Target: 2,5-didehydrogluconate reductase (2-dehydro-L-gulonate-forming)

Target sequence: MMILNEYFTLSNGIQIPKIGLGTWMIEDSKVADVIVNAVQEGYRHFDTAQGYGNERGVGEGIRKCGVPREELFVTTKLEAGIKDYEDAIRAINASLEKAGLEYFDLMIIHSPQPWTDFREGEHFFEGNLAAWQALEEAFKAGKLRAIGVSNFERPDLDNLLENGTVRPMVNQILAHPGNTPTDLIRYTQSQGILVEAYSPVAHGKIFNRPELRAVADNYGVTIAQLCIRYCLQLGMLPLPKTVTPAWMRENAAVDFEITEADMNLLANAETFSDYGDAAIFPVYGGKLLPDGTCVAR

Starting minibinder: MVEEAKKKLEEFREAVEEAKESKDKEEAQQVIFALYQYIQAVSDAEEEEGDEELKKLLKEFRKLLFELMQAYEALQ

Folding the sequences together gives this model.
Amino acid sequence: MMILNEYFTLSNGIQIPKIGLGTWMIEDSKVADVIVNAVQEGYRHFDTAQGYGNERGVGEGIRKCGVPREELFVTTKLEAGIKDYEDAIRAINASLEKAGLEYFDLMIIHSPQPWTDFREGEHFFEGNLAAWQALEEAFKAGKLRAIGVSNFERPDLDNLLENGTVRPMVNQILAHPGNTPTDLIRYTQSQGILVEAYSPVAHGKIFNRPELRAVADNYGVTIAQLCIRYCLQLGMLPLPKTVTPAWMRENAAVDFEITEADMNLLANAETFSDYGDAAIFPVYGGKLLPDGTCVAR
Amino acid sequence: MVEEAKKKLEEFREAVEEAKESKDKEEAQQVIFALYQYIQAVSDAEEEEGDEELKKLLKEFRKLLFELMQAYEALQ
């Protein structure tokens, strides 16, 4: 599969495989075997986070998969709530120790706000710059080969671009047909920043859209393959999650090309807001209240 | 499913309190994920059956998840 041997180039010249395996909700005790299986299927890029609770297991998988470390790309994320320089320094070192790695290929700030404040108006500009300074120090020390952000909007990006000494190399955001933040993607790319797309298949809920099925049928592919290719043709790096080797292979079988007309159809697809129970998490547009109700943000 | 869910709710209440008392971020993360996965199972069953007791239980599980997620964030 051609995509497994293709790379984007980050602004500092580092090569990043065009598709990565997301590890959210994969247990720490099981993720090492998932990584070994994915490496056997040709994957070389893995995405974890401090907030996933599986960095130890990811590190174990990296060490035992049978591929040299320098051929692998490992991303982790600084917890959303860490907005203090000294806390960020400690957390970076703790991630390296927990994973048992001498370096991460990429570390990104998980959110511009703590999750409880996500998209509620405050930007945490000073706290984000403090966290960024810690990432810059680790980058200069060789502990992180690249640094970036996640869920950053234009004002959040501008804060780092204007006030930092190292430019962010990645912005990882939610993106798929039915939820494509085109203006943010264009702005991010115009700054030389790679966009990564998380949840490119919307937790499987997008499969119930007959208009997407019709488009996928025209190419003889699954909706998952359509969504992954859609991200790639927008210049984004998709991070689909699966533990199933057959689906790892399917997700990488995306060598077809979507026409410009169908790309426009997908970009203008009816707004998707039904992430099911995942809407409890702020990035999917919901807010869980103290009384157990979940409302739209 | 209702009687099983009632039993699990009490088990999760205990697990949440233990995680909060320990102040162990990894333990809290594990309980958050387990609770979320069980919420998915109850939600699927409620959607299929339309049971009012399952709806009430689902809301109780979500209240518990909110409590633990808020405590987790405070751990920094």

All structures and binding effects here are computed predictions, not experimental findings.

## Variant 1: Gln76Asn

If Gln76Asn is made, binding is likely to be better than for the starting design. At the binder's C-terminus, glutamine only grazes target Gly81 and Ile82. The shorter asparagine settles against both and against target Glu79, suggesting a closer fit. Binder Gln29 also trades hydrogen bonds with target Gln50 and Glu79 for one to the Gly51 backbone. This variant becomes the running best.

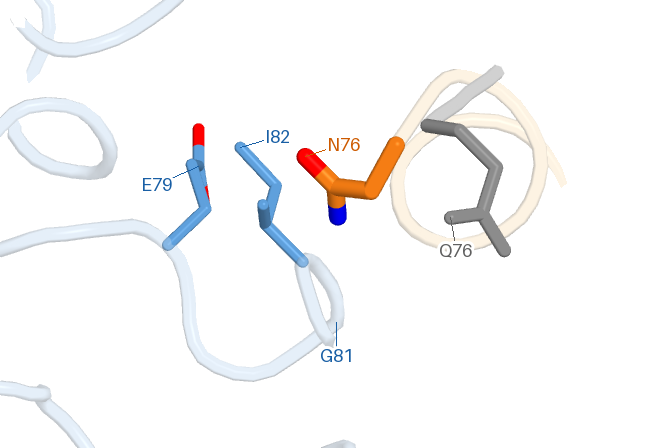
Gln76Asn, with the old side chain gray, the new one orange, and target Glu79, Gly81 and Ile82 blue. Only one of the repeated predictions is pictured each time, with dashes for its possible hydrogen bonds; the text follows the consensus of the predictions, so the two can differ.

## Variant 2: Phe66Thr

For Phe66Thr, predicted affinity is far lower than for the running best. Phe66, on binder helix 3, lies against target Leu288, Leu289 and Pro290. With threonine, no reliable binding pose emerges. A small, polar side chain probably cannot cover this hydrophobic patch.

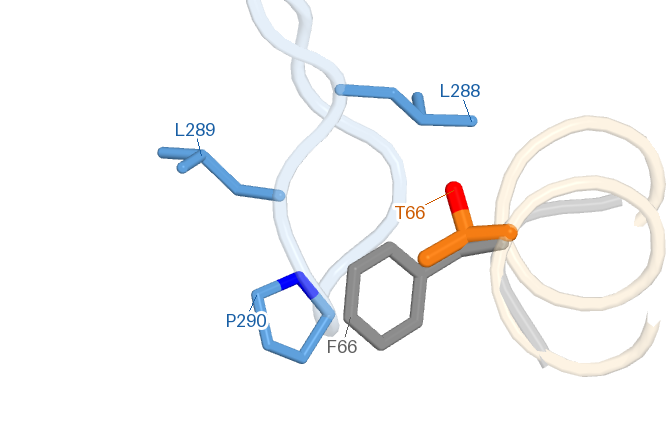
Phe66Thr laid onto the earlier pose, beside target Leu288, Leu289 and Pro290.

## Variant 3: Glu73Ser

Predicted affinity for the Glu73Ser variant drops sharply. On binder helix 3, Glu73 hydrogen-bonds to the backbone of target Gly81 and rests against Pro114 and Thr116. Serine may be too short to reach them, and the binder's placement becomes uncertain.

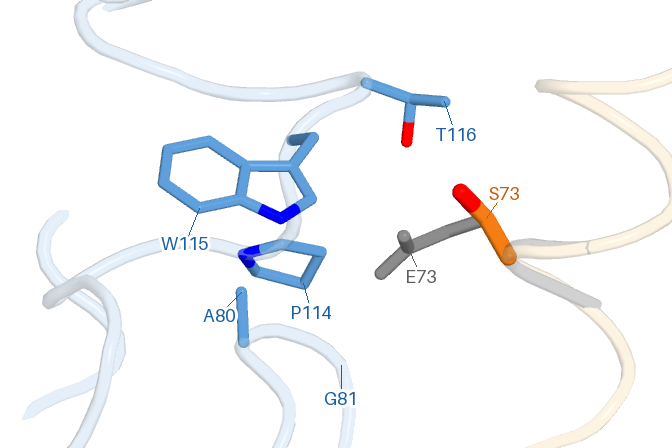
Glu73Ser superimposed on the earlier pose, with target Gly81, Pro114 and Thr116.

## Variant 4: Glu73Tyr

Glu73Tyr is a predicted regression from the running best. Tyrosine contacts target Trp115 and Thr116 but lacks the hydrogen bond to Gly81. Elsewhere, binder Lys59 loses its packing with target Asp291, as does binder Tyr72 with target Glu79. The ring appears to replace only part of what glutamate supplies, and Glu73 stays.

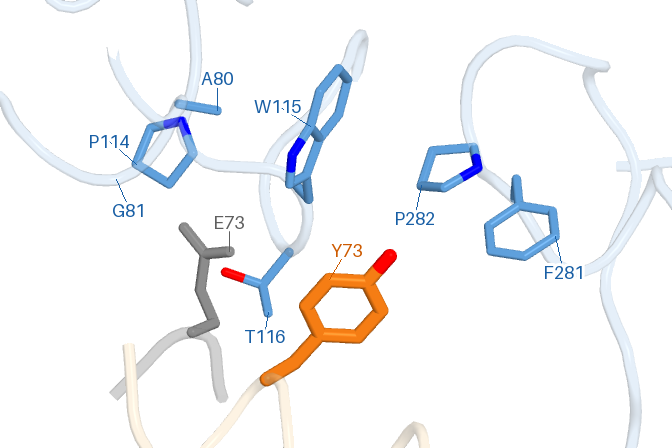
Glu73Tyr among target Gly81, Pro114, Trp115 and Thr116.

## Variant 5: Glu26Arg

Glu26Arg: essentially no change in modelled binding. Reversing this charge on binder helix 2 replaces a salt bridge to target Lys98 with one to Asp87, plus contact with Ile82. The binder shifts, gaining contacts with target Thr116 while its Lys25 loses the salt bridge to target Glu79. Gains and losses plausibly cancel, and the mutation is not kept.

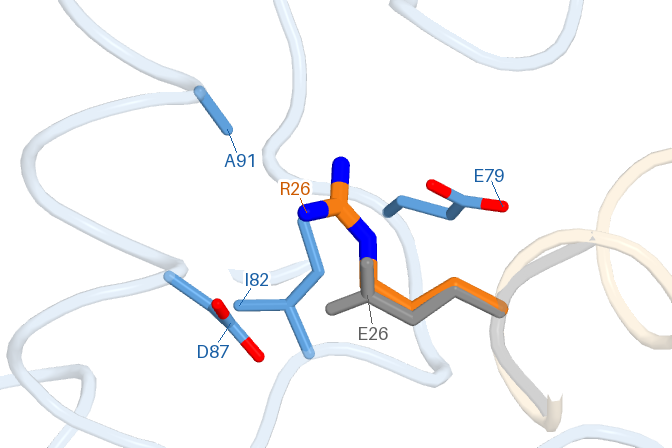
Glu26Arg with the old binder laid onto the new pose, near target Glu79, Ile82 and Asp87.

## Variant 6: Gln29Phe

With Gln29Phe, binding is likely to be much poorer. Gln29, on binder helix 2, fits against target Gly51 and Tyr52 and hydrogen-bonds to the Gly51 backbone. The variant has no dependable pose. Phenylalanine cannot form that bond and may be too bulky so near the target's main chain.

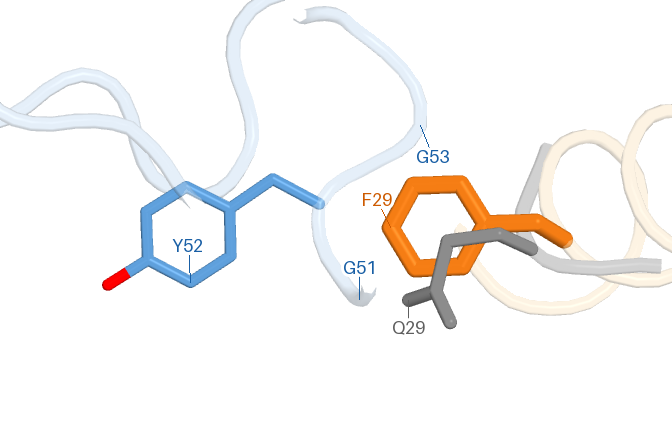
Gln29Phe beside target Gly51, Tyr52 and Gly53.

## Variant 7: Gln70Glu

For Gln70Glu, computed affinity is similar to that of the running best. Gln70, on binder helix 3, only brushes target Thr116, and glutamate makes no lasting contact. The position seems too peripheral for the added charge to matter, and glutamine remains.

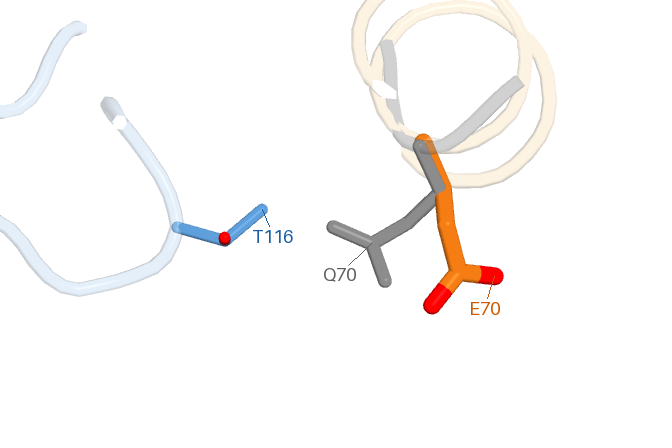
Gln70Glu with target Thr116.

## Variant 8: Phe66Arg

Predicted affinity for the Phe66Arg variant falls steeply. The ring that covers target Leu288, Leu289 and Pro290 is gone, and the binder cannot be placed with confidence. Since long, charged arginine and small threonine both fare badly, the patch probably needs a hydrophobic partner, not simply a large one.

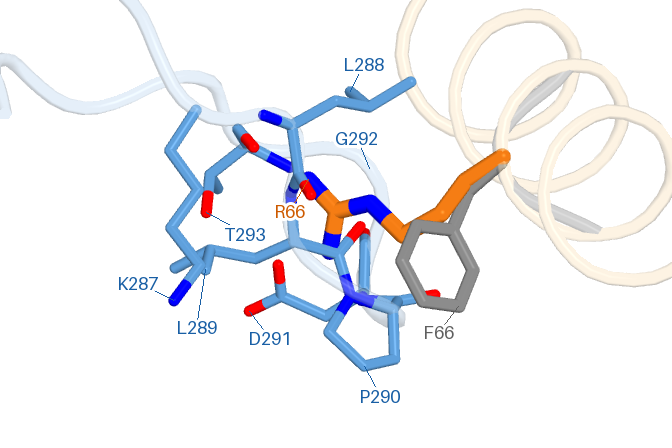
Phe66Arg laid onto the earlier pose, alongside target Lys287 through Thr293.

## Variant 9: Ser43Arg

Ser43Arg is a modelled step back from the running best. Ser43, on binder helix 2, hydrogen-bonds to target Asp277, whereas arginine lies against that residue and forms a salt bridge. These contacts do not explain the decline. One possibility is crowding, since binder Arg62 already pairs with the same aspartate.

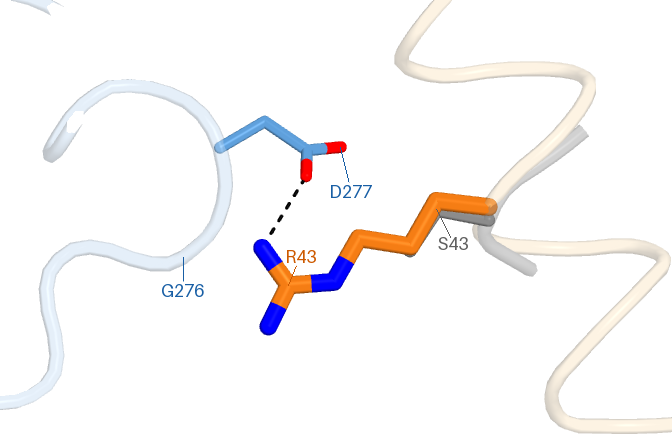
Ser43Arg next to target Gly276 and Asp277.

## Variant 10: Lys63Tyr

Lys63Tyr: a much worse binder in the prediction. Lys63, on binder helix 3, leans on target Asp291, and tyrosine leaves the complex without a convincing pose. A flexible, positive side chain may suit this acidic spot better than a rigid ring, though so modest a contact hardly explains the size of the loss.

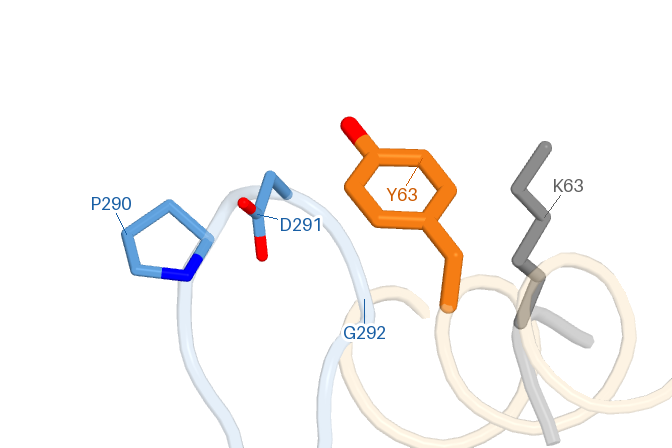
Lys63Tyr near target Pro290, Asp291 and Gly292.

## Variant 11: Tyr72Arg

If Tyr72Arg is made, binding is expected to be far better. On binder helix 3, tyrosine touches target Glu79 and hydrogen-bonds to it, while arginine forms a salt bridge instead. Meeting the carboxylate with a positive charge probably accounts for the gain. This variant becomes the running best.

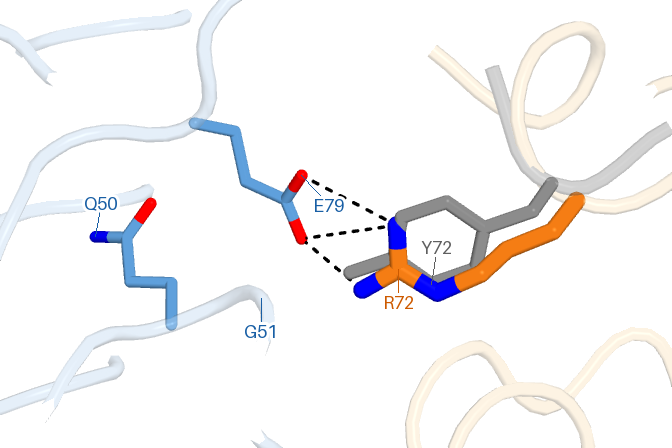
Tyr72Arg with target Gln50, Gly51 and Glu79.

## Variant 12: Arg72Gln

For Arg72Gln, predicted affinity is far below that of the new running best. The salt bridge to target Glu79 disappears, and the shorter, neutral glutamine finds no stable partner. This supports the view that charge and reach matter here. Arg72 stays in the binder.

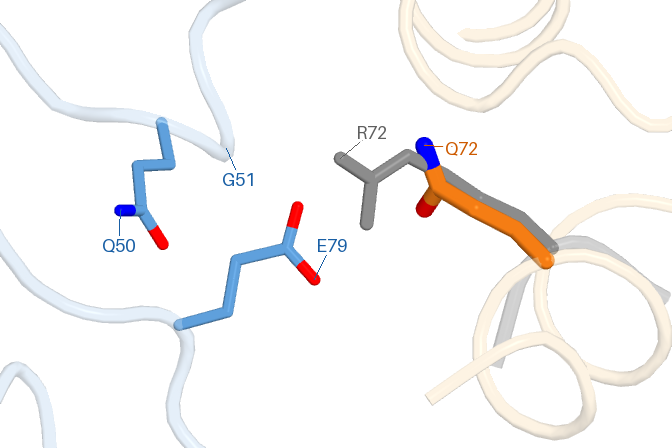
Arg72Gln with target Gln50, Gly51 and Glu79.

## Variant 13: Glu26Asp

Predicted affinity for the Glu26Asp variant goes up. Aspartate keeps the packing and salt bridge with target Lys98 and adds contact with Gly53. New hydrogen bonds join binder Gln30 to the backbone of target Asp28, and binder Arg72 to that of target Gln50. The shorter acid may let the binder sit closer, and it is carried forward.

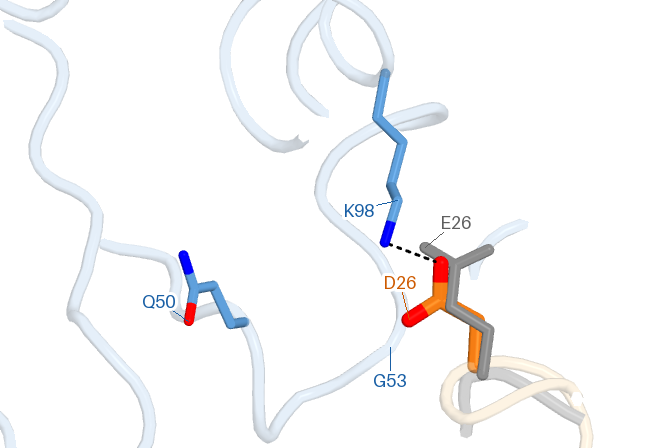
Glu26Asp among target Gln50, Gly53 and Lys98.

## Variant 14: Lys59Arg

Lys59Arg brings no clear predicted change from the running best. On binder helix 3, lysine contacts target Asp291 and Gly292, while arginine keeps the charge but contacts only Gly292. Either seems tolerable, and lysine is retained.

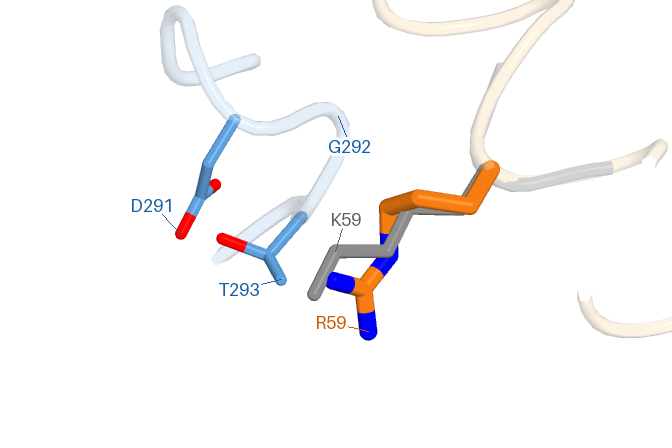
Lys59Arg beside target Asp291, Gly292 and Thr293.

## Final design

The overall best is Glu26Asp + Tyr72Arg + Gln76Asn. It is predicted to bind far better than the starting design, with a confidently modelled interface.

Final sequence: MVEEAKKKLEEFREAVEEAKESKDKDEAQQVIFALYQYIQAVSDAEEEEGDEELKKLLKEFRKLLFELMQAREALN

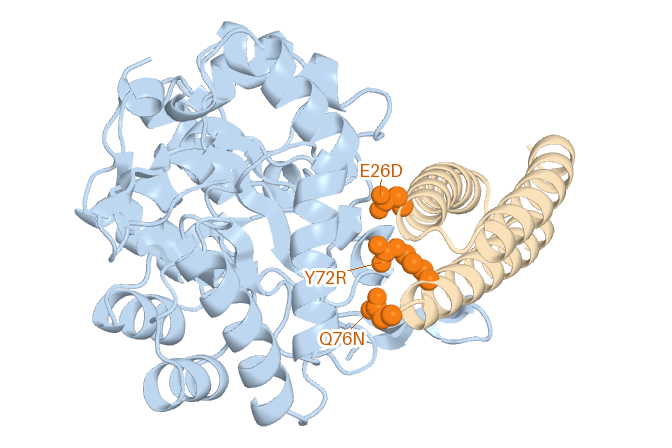
The final complex, with the target pale blue, the binder pale orange, and binder Asp26, Arg72 and Asn76 as orange spheres.

## What the target wants

The predictions favor a hydrophobic core flanked by matched charges. Binder Phe66 covers target Leu288 to Pro290 and appears to need a large nonpolar side chain. Binder Phe33, Tyr36, Leu65 and Met69 extend the core over target Met25, Ile280 and Phe281, though no variant tests them.

Around this core, the preferred binder residues are arginine at 72 for target Glu79, a short acid at 26 for target Lys98, glutamine at 29 against target Gly51, and serine at 43 for target Asp277. Binder Lys63, Glu73 and Asn76 also outperform the alternatives tried, although the last two are not among the final model's interface contacts.

The predictions argue against polar or charged replacements at binder position 66, aromatic rings at 29, 63 and 73, serine at 73, arginine at 43, and loss of the positive charge at 72. Conservative mutations at 59 and 70 change little, and a new salt bridge alone does not ensure better predicted binding.